The target was an alkaline proteinase inhibitor/outer membrane lipoprotein Omp19 domain-containing protein from Alphaproteobacteria, possibly a single domain of it. The site combined short stretches of strand with several loops, and the binder was a 120-residue nanobody.

Target sequence: MPVAEQEEFVMPSGNIGCIFTPAGGTATYQPEDGGPELSCDIIAPRYVRATLGRSGVAMINREVRDPSCCSAAPVLEYGATWSGGPFSCISERTGLSCRRDDGHAFVLSRGRISAD

Starting nanobody: QVQLQESGGGLVQAGGSLRLSCAASGSDIDLISGGWYRQAPGKQRELVAHSGPFGGTDYADSVKGRFTISRDNAKNTVYLQMNSLKPEDTAVYYCNAKLVDTDDDSDDYWGQGTQVTVSS

Computed backbone of the complex, before any changes:
């Protein structure tokens, strides 16, 4: 039986990194809503975490207490896309845009943070 | 325009300490990662210490336990605390930093170097 694992990637700048958790979680991490979950951190200008869960709007946490992410993760080069479960992301010089297949989304860049 | 300015080098006796600073100047930029390299005469430039975007640090084996890299995000500044200095630490020390603008676009920058001389 394959072991469910998280998937990580970072933007080329290193300012933004993401962790995808499949539905049902992993041996070491269980999303509160049961997954799947896409969680992306941006470092500058202030540390912020944007999360898309199983359903509902993207959540923005501006008071992350344990900021850790994405050491040694592969780079999602500008112009490339990533997909996992119901989520997809587009890497661009203007920032990272991620969405769930029902249309809820977030955008992260140094100059713009948005979620709906 | 963005510039990196090193300071804190000089002459010190073996066993002593120095603290190097590298301050980034410029508007609408933030320091994402940074590090220190050194080059002794006749040698290739080598990594001394690096502070990654999400807090990871990496050190050359020859300085582990003696040197500590740190950052002050509010000042866009990278520091290298150098303790228990040895004559073989004598070199020009260069700061390298990655800085991000208002989007996600980033570049690497280098300082002009600061001399560290450790006498026996």
């Amino acid at each position: 039986m394959p072991v469910a694992e998280q998937e990580e990637f970072v933007m080329p700048s290193g300012n933004i990194g993401c962790i995808f958790t499949p539905a049902g979680g992993t041996a070491t991490y269980q999303p509160e809503d049961g997954g799947p979950e896409l969680s992306c951190d941006i470092i500058a200008p202030r540390y912020v975490r944007a999360t898309l869960g199983r359903s509902g709007v993207a959540m923005i946490n501006r008071e992350v207490r344990d900021p850790s992410c994405c050491s040694a993760a592969p780079v999602l080069e500008y112009g490339a896309t990533w997909s996992g479960g119901p989520f997809s992301c587009i890497s661009e010089r203007t920032g990272l845009s991620c969405r769930r297949d029902d249309g809820h989304a977030f955008v992260l860049s140094r100059g713009r943070i948005s979620a709906d | 325009q963005v510039q990196l300015q090193e300071s804190g080098g000089g002459l010190v006796q073996a066993g002593g300490s120095l603290r190097l600073s590298c301050a980034a100047s410029g508007s609408d930029i933030d320091l994402i990662s940074g590090g220190w390299y050194r080059q002794a005469p006749g040698k290739q430039r080598e990594l001394v210490a690096h502070s990654g975007p999400f807090g990871g640090t990496d050190y050359a084996d020859s300085v582990k336990g003696r040197f500590t890299i740190s950052r002050d995000n509010a000042k866009n500044t990278v520091y290298l605390q150098m303790n228990s200095l040895k004559p073989e630490d004598t070199a020009v020390y260069y700061c390298n930093a990655k800085l991000v603008d208002t989007d996600d676009d980033s570049d690497d920058y280098w300082g002009q170097g600061t001399q560290v001389t450790v006498s026996s």

All complexes were modelled, so structures and binding outcomes alike were predictions, not measurements. Numbering ran sequentially along each chain, without an antibody scheme. Each step mutated the best nanobody so far, called the parent sequence.

Step 1 was I32L/F54Y. In CDR1, I32 lay against target G14 and N15, while F54 in CDR2 sat among target G17, I43, Y47, C69 and C70. Against the parent sequence, the pair likely lost on binding and was dropped. The variant could not be placed reliably, so its contacts offered no explanation.

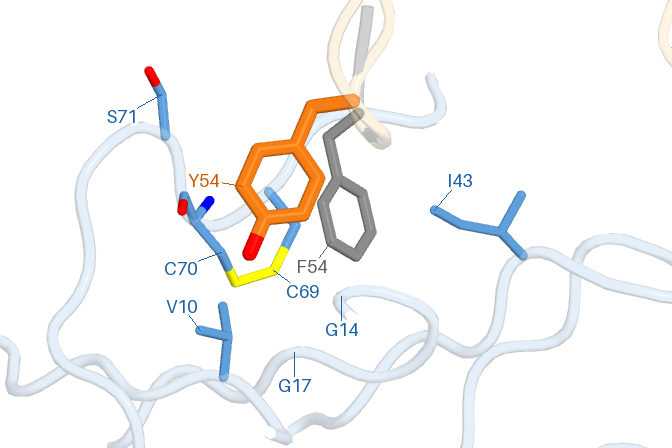
F54Y overlaid on the parent pose, with the old side chain in gray, the new one in orange and target residues, including I43, C69 and C70, in blue. In every panel, a dashed line is a polar contact in that particular model; the description keeps to bonds found in a majority of the models.

Step 2, P53G, replaced a CDR2 proline that rested on target G14. It was likely an improvement and was carried forward. G53 only grazed target I43, but neighbouring F54 gained packing against target N15 and D41. A more flexible backbone probably let the ring settle further into the site.

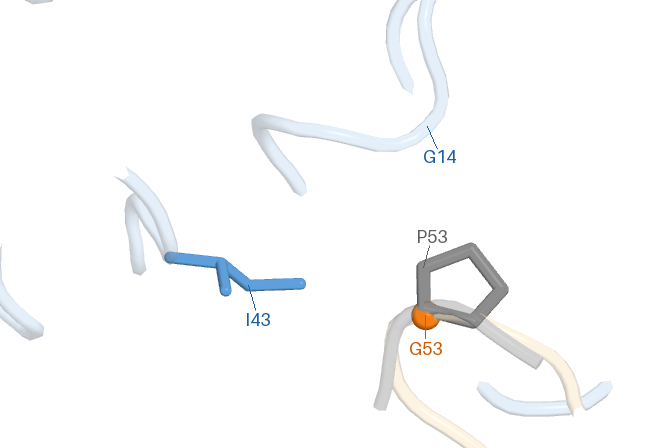
P53G beside target G14 and I43.

Step 3 was F54L/D101A. F54 now occupied a pocket lined by target V10, N15, I16, G17, D41, I43, Y47, C69 and C70, and D101 in CDR3 made a backbone hydrogen bond to target R110. The pair yielded a binder predicted to be looser and was discarded. A101 kept that bond, but L54 reached only target I43 and C69, and binder K98 lost its contacts. Leucine seemed to underfill the pocket.

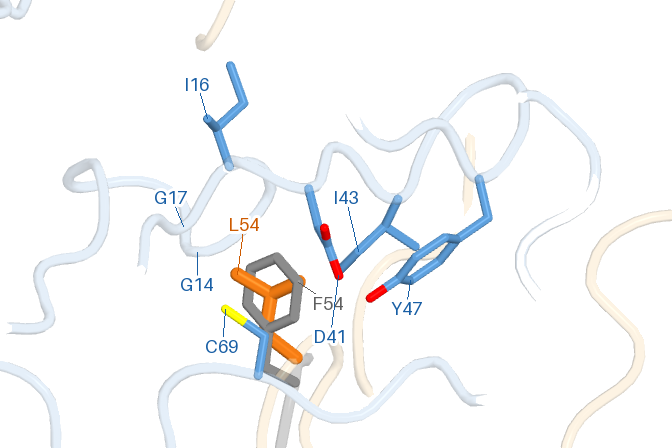
F54L among target G17, I43, Y47 and C69.

Step 4, D30F/F54D, changed the pocket phenylalanine along with D30, a CDR1 residue that touched target A44 and formed a salt bridge with target R110. Predicted binding was far worse than that of the parent sequence, which stayed. No dependable complex emerged, though burying a carboxylate near target D41 would plausibly be costly.

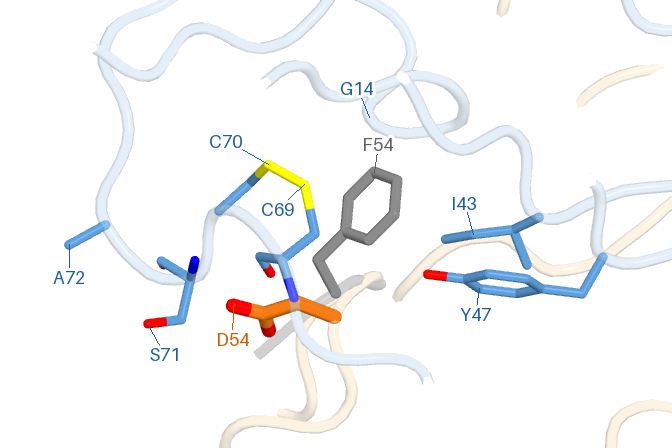
F54D overlaid on the parent pose, near target I43, Y47 and C69.

Step 5 was F54M/D105W, altering the pocket residue and a CDR3 aspartate salt-bridged to target R93. The pair likely lost to the parent sequence on binding and was not kept. M54 gained backbone hydrogen bonds with target S68 and C69 but left part of the pocket, including D41 and Y47, untouched. W105 gave up the salt bridge, and either loss could have mattered.

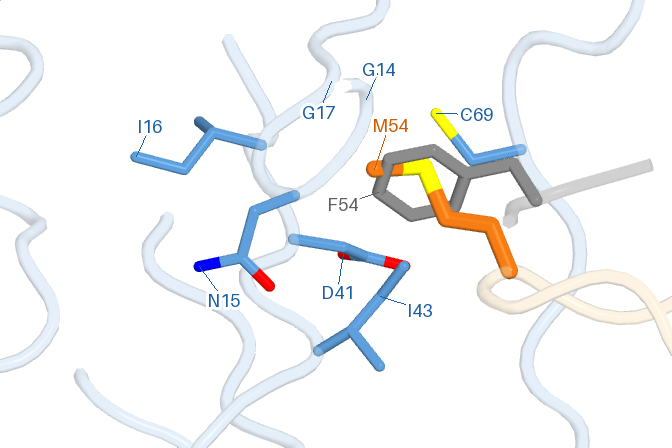
F54M among target I16, G17, I43 and C69.

Step 6 was I32Y/D103T. I32 contacted target G14 and N15, while D103 in CDR3 leaned on target T94 and paired its backbone with that of target R110. This was likely a large setback and was dropped. The modelled placement was uncertain; tyrosine may have been too bulky, but its effect was not isolated.

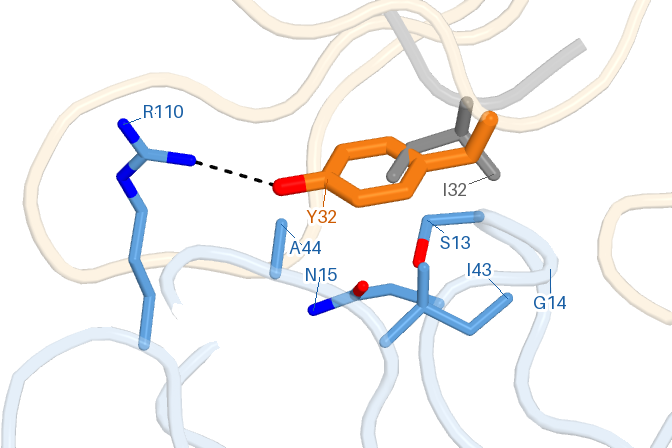
I32Y near target G14, N15 and I43.

Step 7, V100A/D103Y, changed the same aspartate together with V100, a CDR3 residue packed against target R110. It yielded a much looser binder in the prediction, and the parent sequence stood. A100 scarcely reached target R110, and Y103 merely brushed target R93 and T94, without the backbone bond. Both mutations probably loosened the loop's hold around that R110.

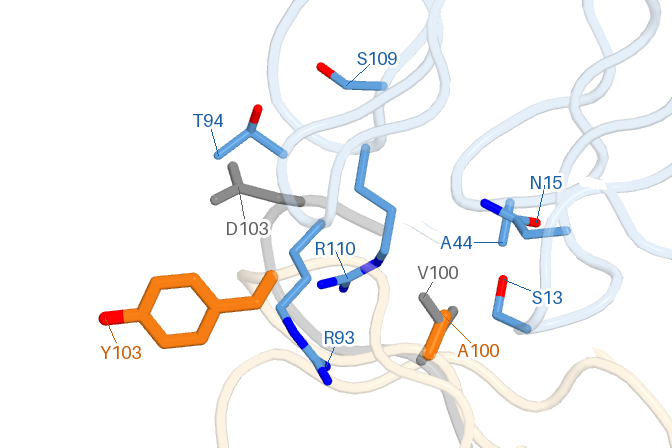
V100A/D103Y with target R93, T94 and R110.

Step 8 was G53F/T102A. G53 lightly touched target I43, and T102 in CDR3 shared a backbone hydrogen bond with target G111. Computed binding was far below that of the parent sequence, so neither was kept. No convincing pose was found. A large side chain at binder position 53 may have undone the freedom that glycine gave.

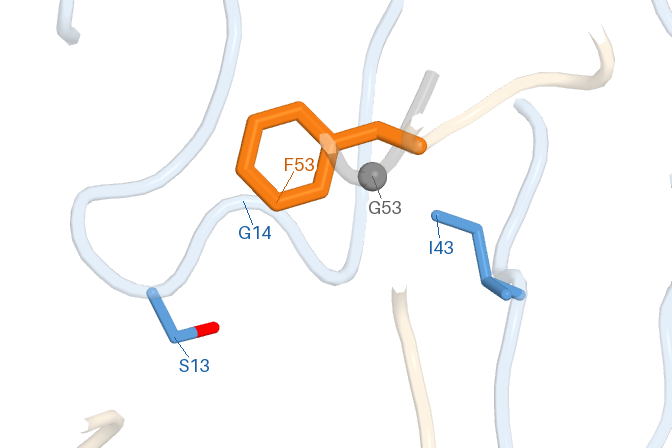
G53F beside target S13, G14 and I43.

Step 9 made F54Y alone, adding a hydroxyl to the ring that sat against target I43, Y47 and C69. Against the parent sequence, it likely lost heavily on binding and was rejected. The variant had no reliable placement, but this single change suggested that the pocket could not accommodate a longer ring system with a polar tip.

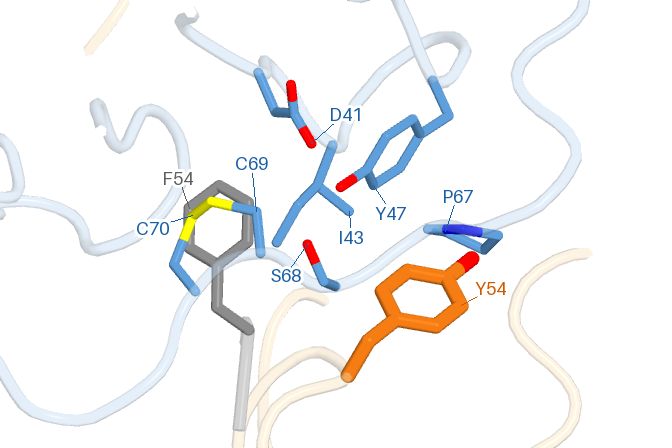
F54Y among target D41, I43, Y47 and C69.

Step 10 was I32Q/G56R. I32 lay on target G14 and N15, and G56 in CDR2 skimmed target S71. The pair was likely a major setback and was set aside. With the pose unresolved, contacts could not show whether the polar glutamine or the bulky, charged arginine was responsible.

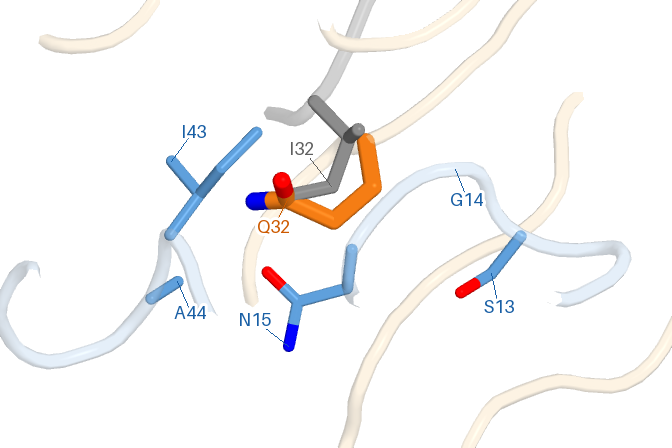
I32Q near target S13, G14 and N15.

Step 11, K98L/D105N, removed opposite charges from CDR3. K98 hydrogen-bonded to the backbone of target P12 and touched target S13, while D105 paired with target R93. The result was a binder predicted to be about equivalent to the parent sequence, which was retained. Both polar interactions disappeared, while binder D104 gained packing and a backbone hydrogen bond with target S13. Either the gains compensated or the lost interactions were worth little.

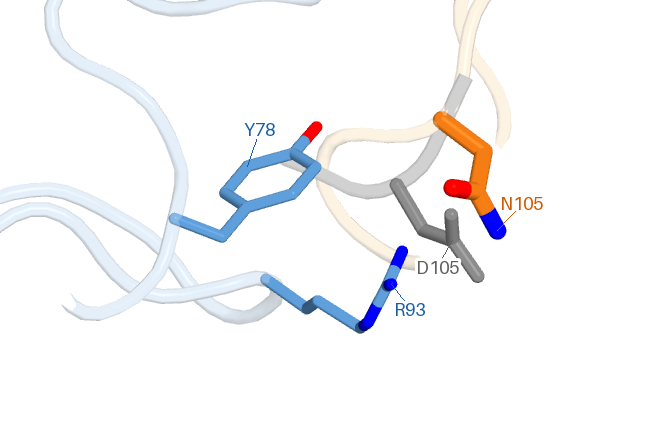
D105N beside target Y78 and R93.

Step 12, F54H, put a smaller, more polar ring where phenylalanine had filled the pocket. Expected binding was far worse than that of the parent sequence, and F54 stayed. No trustworthy complex was obtained. Aromaticity alone was apparently insufficient without phenylalanine's size and nonpolar surface.

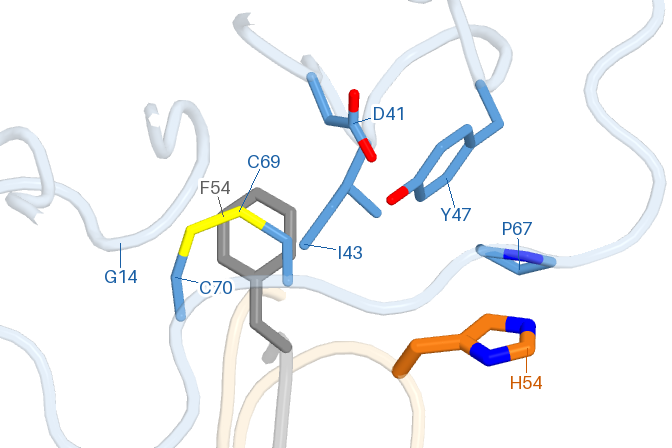
F54H overlaid on the parent pose, near target D41, I43 and Y47.

Step 13 was F54I/S106R, changing the pocket residue and a CDR3 serine that rested on target S13. It likely lost to the parent sequence by a wide margin and was dropped. The binding mode was unclear. Branched isoleucine may have been a poor substitute for a flat ring, although the arginine could also have interfered.

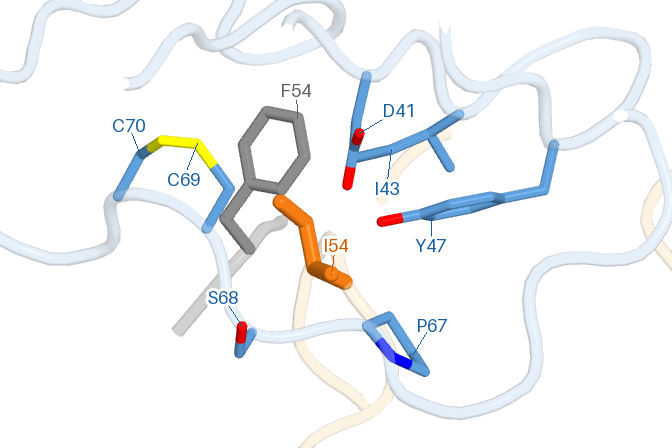
F54I among target I43, Y47, C69 and C70.

Step 14 was D28Y/F54N. D28 in CDR1 held target R110 through a salt bridge and a backbone hydrogen bond, and F54 filled the pocket. This was likely a severe setback and was discarded. The variant found no credible pose, perhaps because it removed both a charge pair and a hydrophobic anchor.

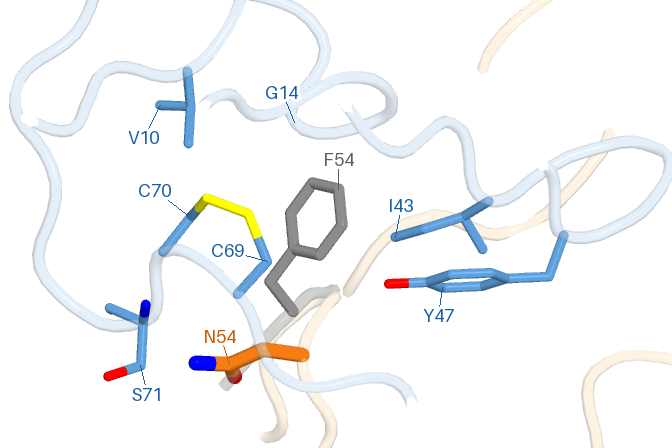
F54N overlaid on the parent pose, near target I43, Y47 and C70.

Step 15, I29V/D30G, shortened adjacent CDR1 residues. I29 grazed target R110, while D30 formed a salt bridge with it and touched target A44. The pair yielded a binder predicted to be tighter, which became the parent sequence. Both new residues made only glancing contact, and binder K98 lost its interactions. However, F54 gained backbone hydrogen bonds with target S68 and C69, as did binder V100 with target R110. The loops may have reseated in a way that outweighed the lost salt bridge.

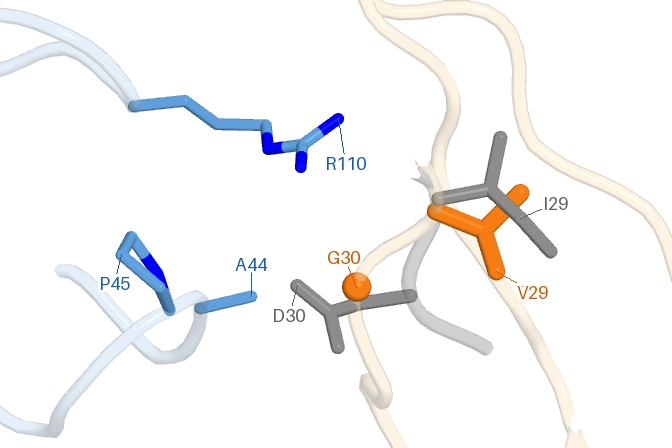
I29V/D30G with target A44, P45 and R110.

Step 16 was I32V/D103G. I32 still lay on target G14 and N15, and D103 now made a backbone hydrogen bond to target R93. The pair was likely an improvement and was kept. V32 preserved its packing and G103 made only light contact. Binder T102 gained backbone bonds to target S109 and R110, although F54 lost its recent ones. Glycine may have let CDR3 align more closely with the target backbone, but neither mutation was tested alone.

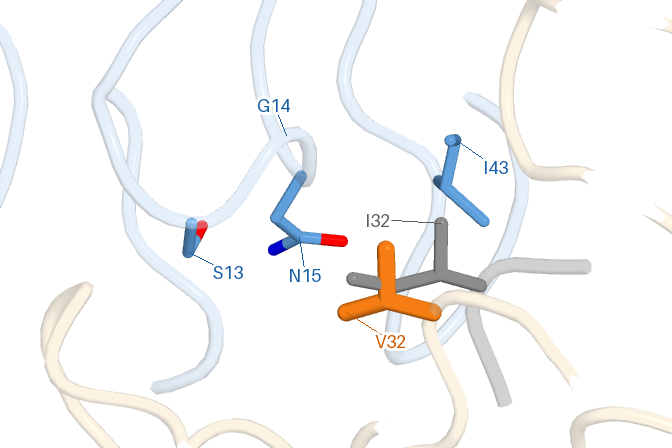
I32V near target S13, G14 and N15.

Step 17 was T102I/D105E. The T102 backbone bonded to target S109, R110 and G111, and D105 formed its salt bridge with target R93. Against the parent sequence, the pair likely won on binding and was carried forward. I102 kept the bonds with target R110 and G111 and added packing on the latter, while E105 kept the salt bridge and also lay against target R93. Extra contact surface at either position could have explained the gain.

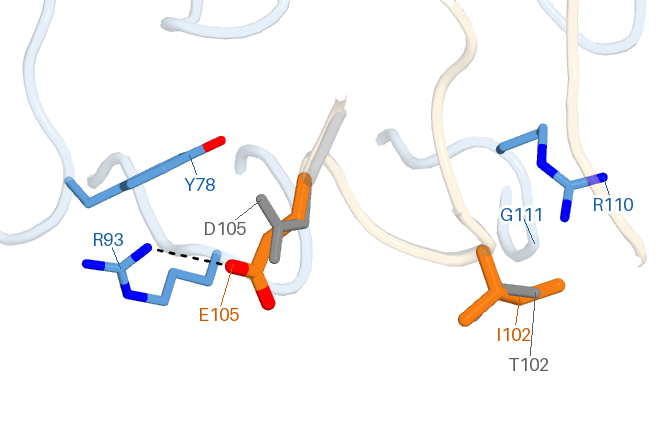
T102I/D105E with target Y78, R93, R110 and G111.

Step 18 was F54L/G103P. F54 sat in its pocket, and G103 by now shared a backbone hydrogen bond with target R110. The pair yielded a binder expected to be far looser and was rejected. No pose was well supported. Proline restricts the backbone and lacks an amide hydrogen, so it may have disrupted the pairing while leucine underfilled the pocket.

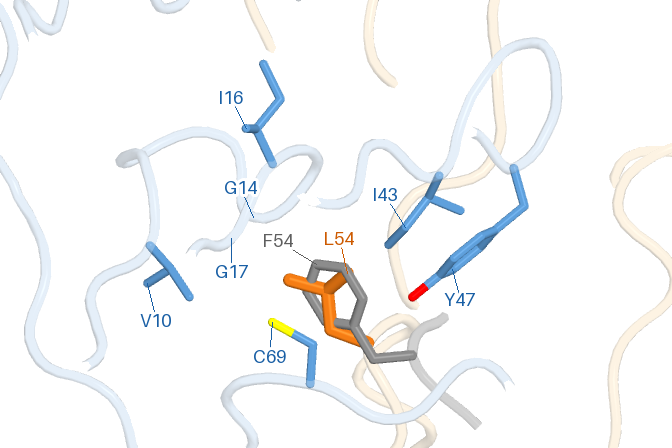
F54L among target I16, G17, I43 and Y47.

The best design came from step 17 and carried I29V/D30G/I32V/P53G/T102I/D103G/D105E. It was predicted to bind far better than the starting nanobody, with a confidently modelled interface.

Final nanobody: QVQLQESGGGLVQAGGSLRLSCAASGSDVGLVSGGWYRQAPGKQRELVAHSGGFGGTDYADSVKGRFTISRDNAKNTVYLQMNSLKPEDTAVYYCNAKLVDIGDESDDYWGQGTQVTVSS

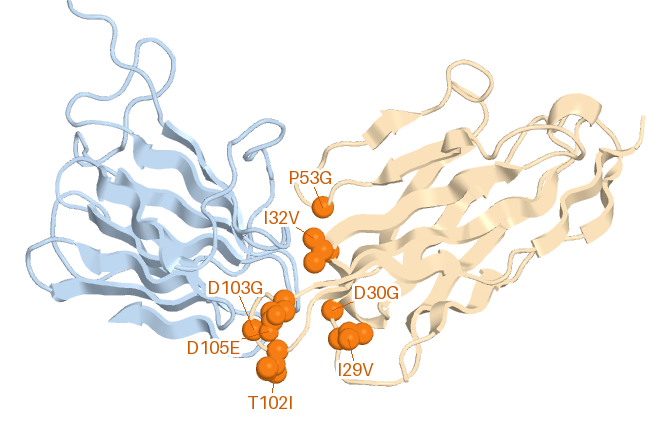
The final complex, with the target in pale blue, the nanobody in pale orange and side chains that differ from the start as orange spheres.

The predictions favored, above all, phenylalanine at binder position 54, in the pocket formed by target I16, G17, D41, I43, Y47, C69 and C70, with glycine beside it at 53. In CDR1 they favored a compact hydrophobic residue at 32 against target G14 and N15, and valine with glycine at 29 and 30. Binder D28 supplied a salt bridge to target R110.

In CDR3, the favored design used the backbone of residues 100 to 103 to hydrogen-bond with target R110 and G111, with nonpolar side chains at 100 and 102 and glycine at 103. Glutamate at 105 met target R93, although one variant tied without a salt bridge there. Binder D104 engaged target M11, S13, Y78 and R93 but was never varied. Apart from P53G, every gain came from paired mutations, so credit remained shared.

The predictions argued most clearly against replacing F54: tyrosine and histidine each fared far worse alone, and every pair with an aliphatic, polar or charged substitute also lost. Less certainly, they disfavored bulk at binder position 53, large or polar side chains at 32, and threonine, tyrosine or proline at 103.